# Fitting a minibinder to a MarR family regulator

How can a small helical protein cover greasy side chains that lie among charged ones? This site on a MarR family transcriptional regulator from Acidaminobacter mixes tryptophan, phenylalanine and leucines with arginines and glutamates. Burying nonpolar surface generally pays, while stripping water from a charge costs energy unless a partner compensates.

Target sequence: MEQGYDHLMGFNLIEIARKIQVAVSKRMEPLGITFAQYRVVSRLWLEEEMTQKALGDVLTLTAATLTPMLQLMERKGWIERTTDERDTRSKKIRLTAIGTEIRRQAFEVVLAYEQEELRVLPEEEVQLMLKWLRLYNAHLTGD

Starting binder, 73 residues: MSKEDEKEAYEYARRFRKIVREAKKSGDKEKGAEELRKLYEEFYKYFKEKGSRILLIEMKILYEYLLRRLLRR

In silico complex, binder last:
């Protein structure tokens, strides 16, 4: 089986993302947080609070997957639900102090993994690759 | 970096978010963006020598996200 697809940018990006997710998930096991839960807390760090629907839309997770995950995270004390007096009855989800700390610890794992693995490339090549990845990502989003 | 320094740094994150919330409520997004930029510069000036690399990265991520979000609407 030839790896002819590995000269396609999209194929490489998808496979790299999957490999990173697997490796990072294993490194997070001692923290008691899954990669999927890490995606939730990382997003809540950026957004401060979100409805479950908004969170599912952004993370591309179904309600069937997200509902039990959020229930478990709430039981662990990482997130809490609030009632917002604004125009919606939808409860907002936000990080607790405990959730903020577990997010920080998980972020350290992610950053350490990235720094370790990118040492295979010269620093200037890493920075150039990052520049182009950011531009391309923004282009695909419509920014 | 001490735990007290780390706590002080995360106070900046709370202040970043407050500026954005207030700018969205008032509708004056350009003023909010200017206030956010000034506060980030204050954070960076204060923490550039004493903050951990991880702290500087995560706060820059938050700052850039909030600024982009505010200016996009």
């Amino acid at each position: 089986m030839e790896q002819g697809y590995d000269h396609l940018m999209g194929f490489n990006l998808i496979e790299i993302a999957r490999k990173i997710q697997v490796a990072v998930s294993k490194r997070m096991e001692p923290l008691g947080i899954t990669f999927a839960q890490y995606r939730v807390v990382s997003r809540l760090w950026l957004e401060e609070e979100m409805t479950q629907k908004a969170l599912g839309d952004v993370l591309t997770l179904t309600a069937a997957t997200l509902t039990p995950m959020l229930q478990l995270m709430e039981r662990k004390g990482w997130i809490e639900r609030t009632t917002d007096e604004r125009d919606t009855r939808s409860k907002k989800i936000r990080l607790t102090a405990i959730g903020t700390e577990i997010r920080r610890q998980a972020f350290e794992v992610v950053l350490a993994y990235e720094q370790e693995e990118l040492r295979v490339l010269p620093e200037e090549e890493v920075q150039l690759m990052l520049k182009w990845l950011r531009l391309y990502n923004a282009h695909l989003t419509g920014d | 970096m001490s735990k007290e320094d780390e706590k002080e740094a995360y106070e900046y994150a709370r202040r970043f978010r407050k500026i954005v919330r207030e700018a969205k409520k008032s509708g004056d997004k350009e003023k909010g963006a200017e206030e956010l930029r000034k506060l980030y510069e204050e954070f960076y000036k204060y923490f550039k020598e004493k903050g951990s690399r991880i702290l500087l990265i995560e706060m820059k991520i938050l700052y850039e996200y909030l600024l982009r979000r505010l200016l996009r609407r």

Every structure here, and every conclusion about binding, is computed rather than measured. Each variant mutates the incumbent, the best binder so far, and is compared with it.

## R17I

What does isoleucine do at position 17 in helix 1? It is predicted to impair binding. R17 hydrogen-bonds to the backbone of target W45 and rests against target E48. Isoleucine cannot donate that bond and only grazes E48. Binder Y10 also leaves W45 as binder E58 moves against it.

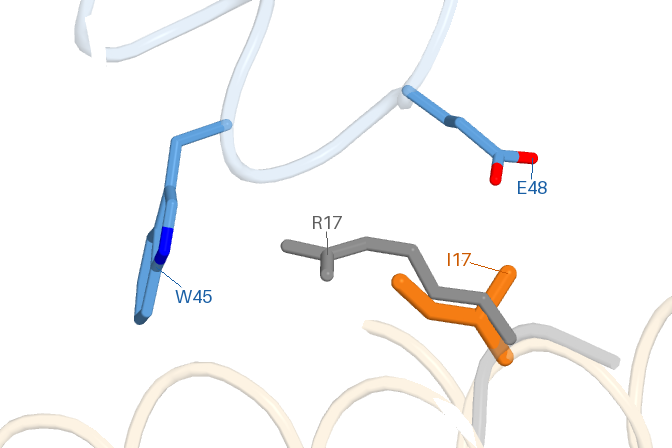
R17I beside target W45 and E48, with the old side chain gray, the new one orange and target residues blue. Dashes in these pictures mark polar contacts in a single prediction; the text counts only contacts that most of the models share.

## R17Q

How does glutamine fare there? Predicted affinity is about unchanged, so R17 stays. Q17 still lies against target E48 and hydrogen-bonds to the backbone, now at target L46. Y10 and E58 shift as they do with isoleucine, suggesting that a long hydrogen-bond donor matters more than charge.

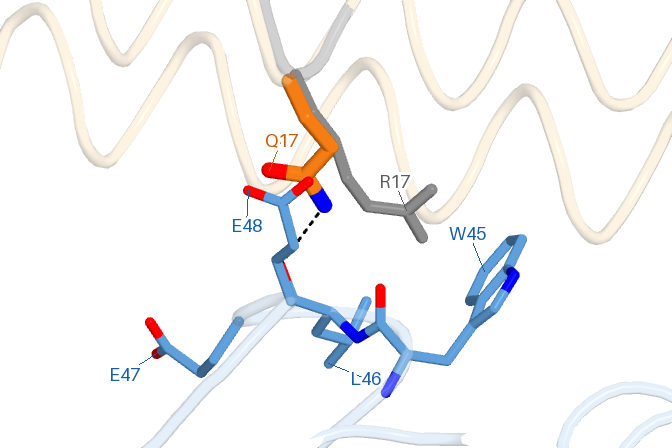
R17Q with target W45, L46, E47 and E48.

## E6K

What follows from reversing this charge in helix 1? The variant ranks level with the incumbent and is set aside. E6 forms a salt bridge with target R104. K6 pairs with target E101 instead but remains near R104. With both charges nearby, either sign apparently finds a partner.

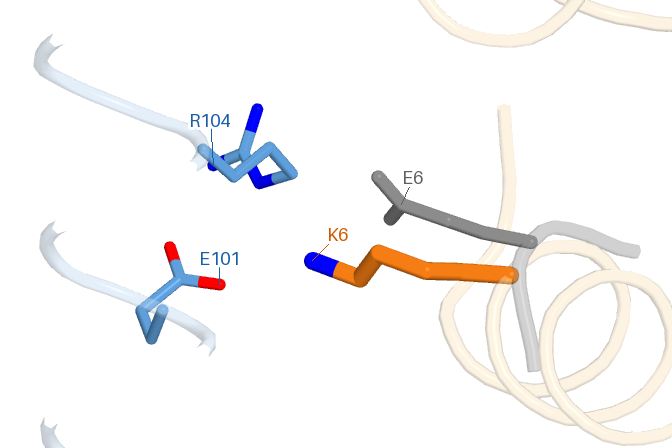
E6K with target E101 and R104.

## R72G

What happens when this side chain in helix 3 is removed? Predicted binding hardly moves, and R72 is retained. Glycine gives up the salt bridge to target D143. That pair joins the ends of two chains, where water and mobility probably make it worth little.

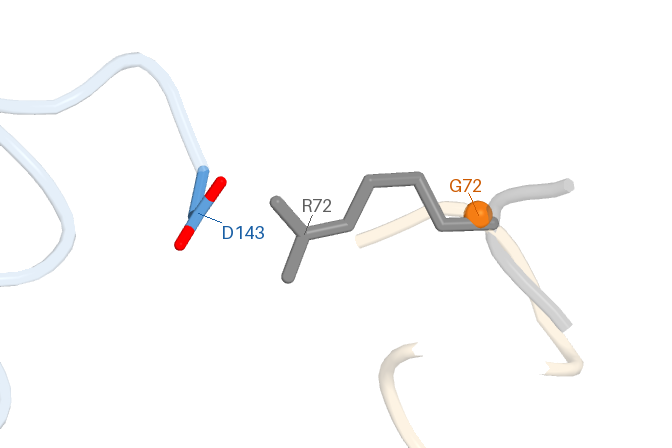
R72G with target D143.

## R17N/R21I

What if both of these helix 1 arginines change? The variant is expected to be a weaker binder. N17 loses the backbone bond to target W45 and merely brushes L46 and E48, while I21 drops the salt bridge to target E48. Asparagine may be too short to do glutamine's job, but neither mutation is tested alone.

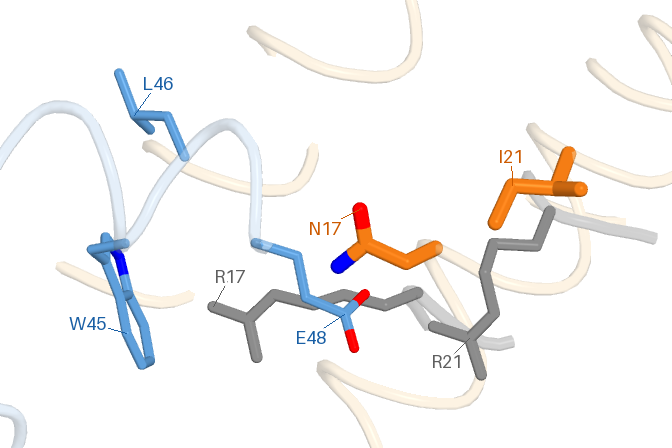
R17N/R21I with target W45, L46 and E48.

## R21L/I54K

How does leucine in helix 1 combine with lysine in helix 3? The pair is computed to be neutral and is not kept. L21 loses the bridge to target E48, which binder R17 takes over. K54 preserves isoleucine's packing against target F107, E108 and L111 and pairs with E108, though it approaches positive R104. Gains and losses may cancel.

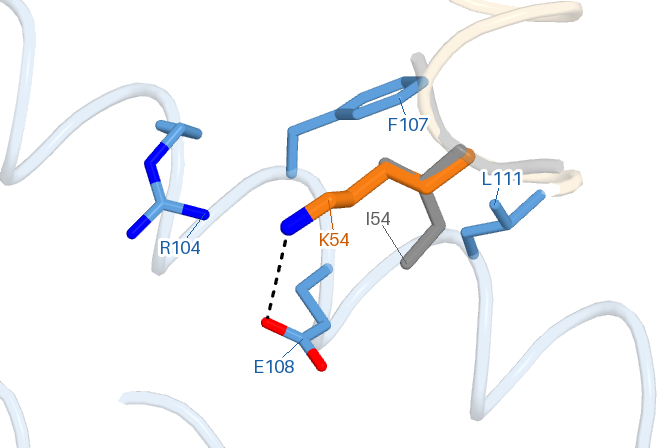
I54K with target R104, F107, E108 and L111.

## R21K

What does lysine do at position 21? Predicted affinity holds steady, leaving the incumbent in place. K21 makes the same salt bridge to target E48 as arginine, as suits a swap between long, positive side chains.

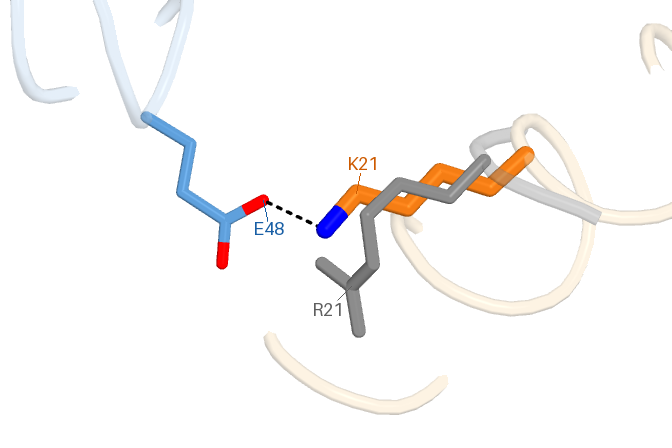
R21K with target E48.

## R21L/E58R

What happens when R21L accompanies a charge reversal in helix 3? Predicted affinity falls. L21 again surrenders target E48 to binder R17. E58 bridges to target R103 and touches F107; R58 lies against target W45, R104 and F107 but brings positive charge close to R103 and R104. Since R21L is tolerated alongside I54K, repulsion at 58 is the likelier cause, though it is not isolated.

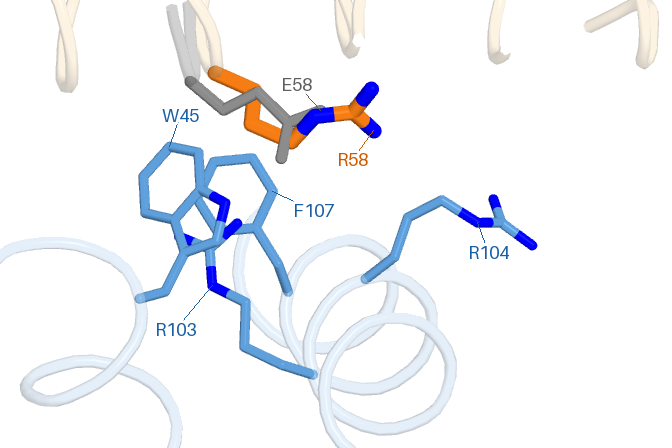
E58R with target W45, R103, R104 and F107.

## Y65F

What comes of deleting this hydroxyl in helix 3? The mutation is predicted to improve binding and enters the incumbent. F65 keeps the ring against target L46 and E47 while losing tyrosine's hydrogen bond to E47. Binder R17 also gains a bond to the backbone of L46. The hydroxyl's bond may not repay the cost of taking it out of water.

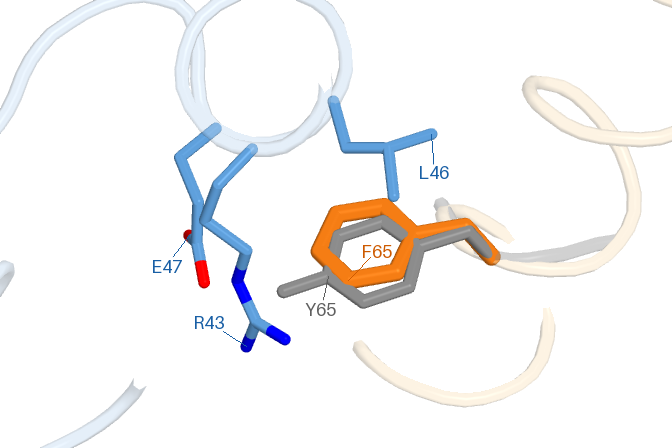
Y65F with target R43, L46 and E47.

## R21K/R53D

How does R21K fare with an aspartate in helix 3? The variant ranks better, and both mutations are carried forward. Position 21 loses its bridge to target E48, and position 53 its faint touch on target Q115. Elsewhere, binder M1 settles against target R104. These contacts do not readily explain the gain. R21K alone is neutral in the starting design, which points toward R53D without isolating it.

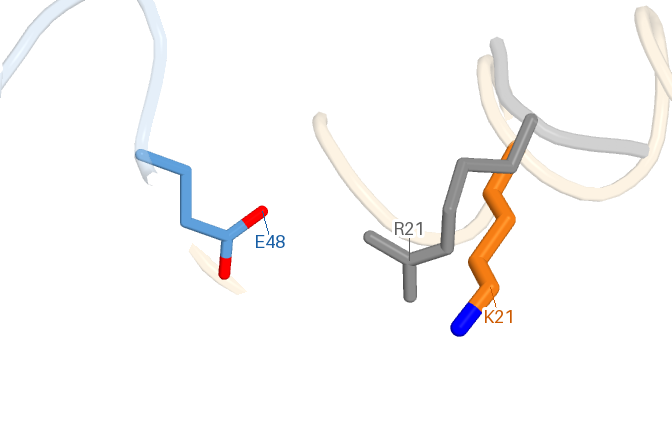
R21K with target E48.

## D53E

What does lengthening this acid do? Predicted binding is essentially the same, so D53 remains. Aspartate has no lasting target contact, whereas glutamate reaches Q115 with a hydrogen bond. Such a bond probably just replaces one to water.

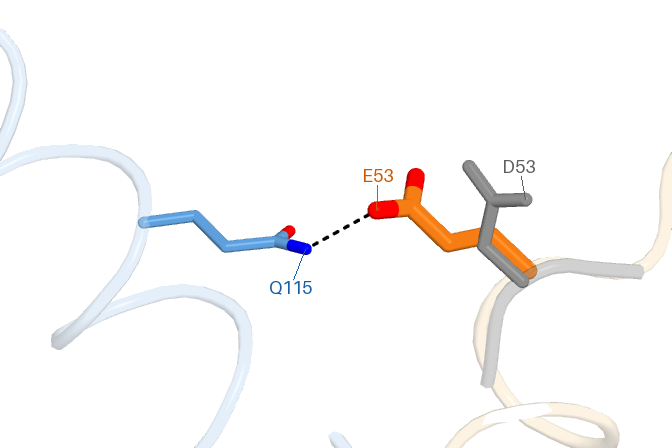
D53E with target Q115.

## I61Y

How does tyrosine fare at position 61 in helix 3? It is computed to be unfavorable. Both side chains pack against target F107, and binder I57 gains contact there, but binder R17 loses its bond to the backbone of target L46. The bulkier ring may nudge the binder out of position.

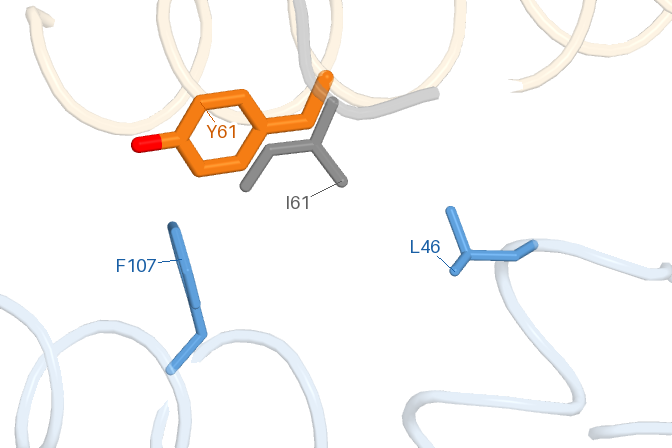
I61Y with target L46 and F107.

## I54H

What does histidine do at position 54? The variant ranks about the same and is not adopted. H54 keeps isoleucine's contacts with target E108 and L111 but loses F107, and binder M1 leaves target R104. Together with I54K, this suggests a position tolerant of polar groups.

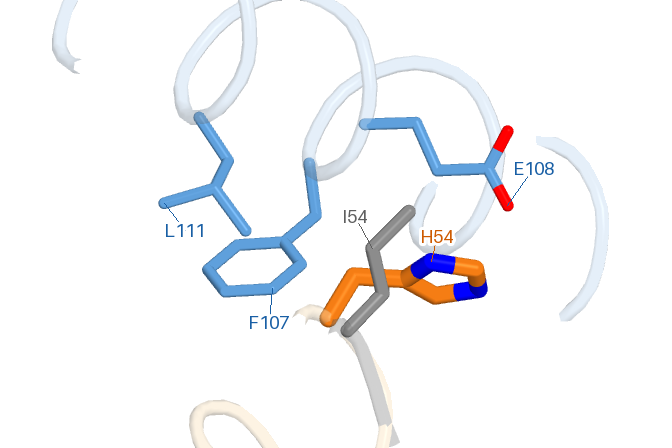
I54H with target F107, E108 and L111.

## F65Y

What if the hydroxyl returns at position 65? Predicted affinity drops, and F65 stays. The ring still covers target L46 and E47, the hydrogen bond to E47 reappears, and binder R69 is no longer near the like charge of target R43. Despite these apparent gains, the predictions favor phenylalanine in both backgrounds, consistent with a cost for burying the hydroxyl.

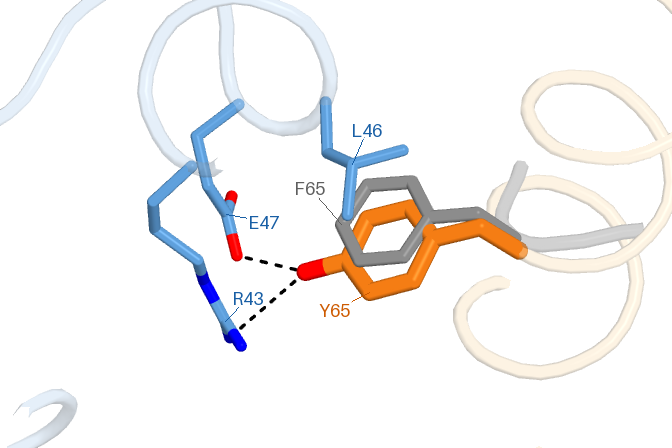
F65Y with target R43, L46 and E47.

## Y10D

What results from trading this helix 1 ring for an acid? The variant is expected to be a stronger binder and becomes the incumbent. Y10, which starts out against target W45, by now rests on target T100. D10 instead forms a salt bridge with target R104, while binder L62 loses contact with target L46. Complementing the positive R103 and R104 patch plausibly outweighs the lost packing.

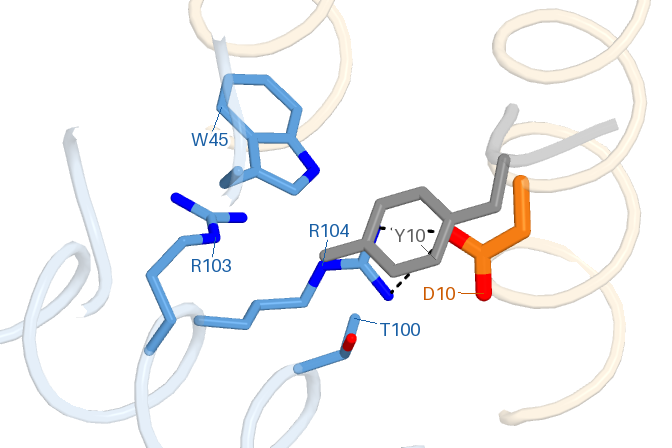
Y10D with target W45, T100, R103 and R104.

## L62N

How does asparagine fare at position 62 in helix 3? It ranks far worse. Leucine packs against target W45, whereas asparagine only skims W45 and L46, and binder R17 loses its backbone bond to L46. New contacts from binder I61 to target W45 and from binder K3 to target E101 do not compensate. A small polar amide is probably poor cover for the tryptophan ring.

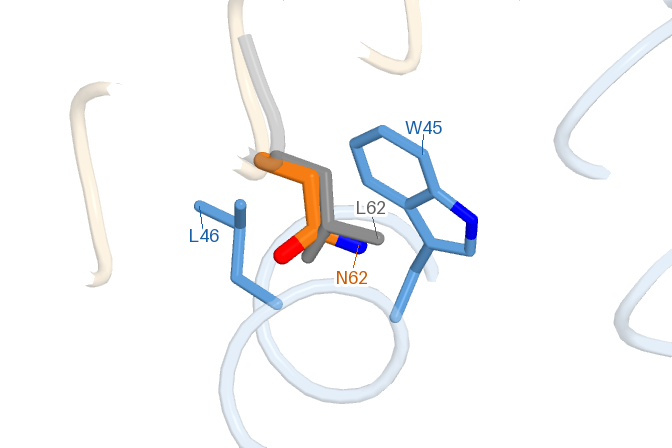
L62N with target W45 and L46.

## I61V

What does a smaller side chain do at position 61? Predicted affinity is little changed, and I61 is kept. Valine gives up the packing against target F107 and only brushes L46. Compared with I61Y, this suggests that the position tolerates lost bulk better than added bulk.

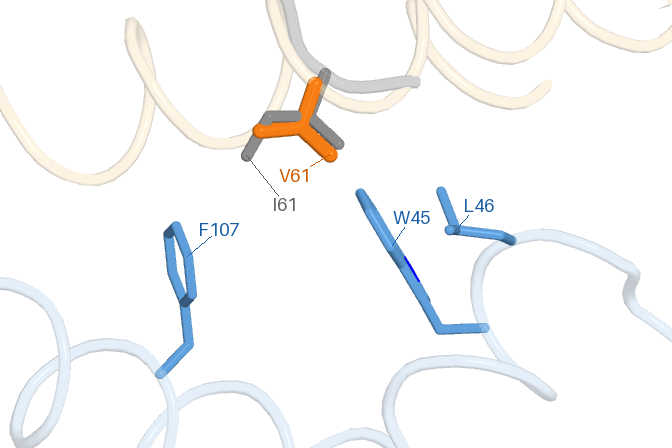
I61V with target W45, L46 and F107.

## The resulting design

The best design overall carries Y10D/R21K/R53D/Y65F. It ranks far better than the start, and its interface is predicted with confidence.

Final sequence: MSKEDEKEADEYARRFRKIVKEAKKSGDKEKGAEELRKLYEEFYKYFKEKGSDILLIEMKILYEFLLRRLLRR

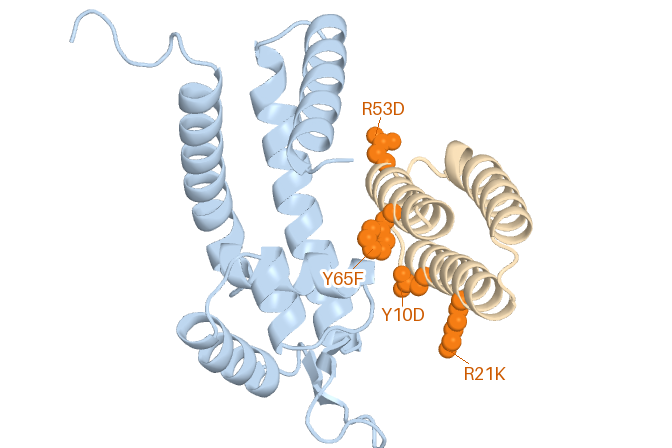
The final complex, with the target pale blue, the binder pale orange and the side chains that differ from the start as orange spheres.

## What this target wants

The predictions favor a nonpolar face on binder helix 3: leucine at 62 against target W45, phenylalanine at 65 over target L46 and E47, and a modest aliphatic residue at 61 near target F107. Binder I54 and I57 extend this face across target F107, E108 and L111, with room for variation at 54.

Around that face, they favor acids at binder positions 10 and 58 facing target R103 and R104, and a long donor at 17, arginine or glutamine, reaching the target backbone at W45 or L46. Binder positions 6, 21 and 72 appear permissive, and either acid serves at 53.

The choices to avoid, by these predictions, are asparagine at 62 above all, tyrosine at 61 or 65, isoleucine at 17, and probably asparagine at 17 and arginine at 58.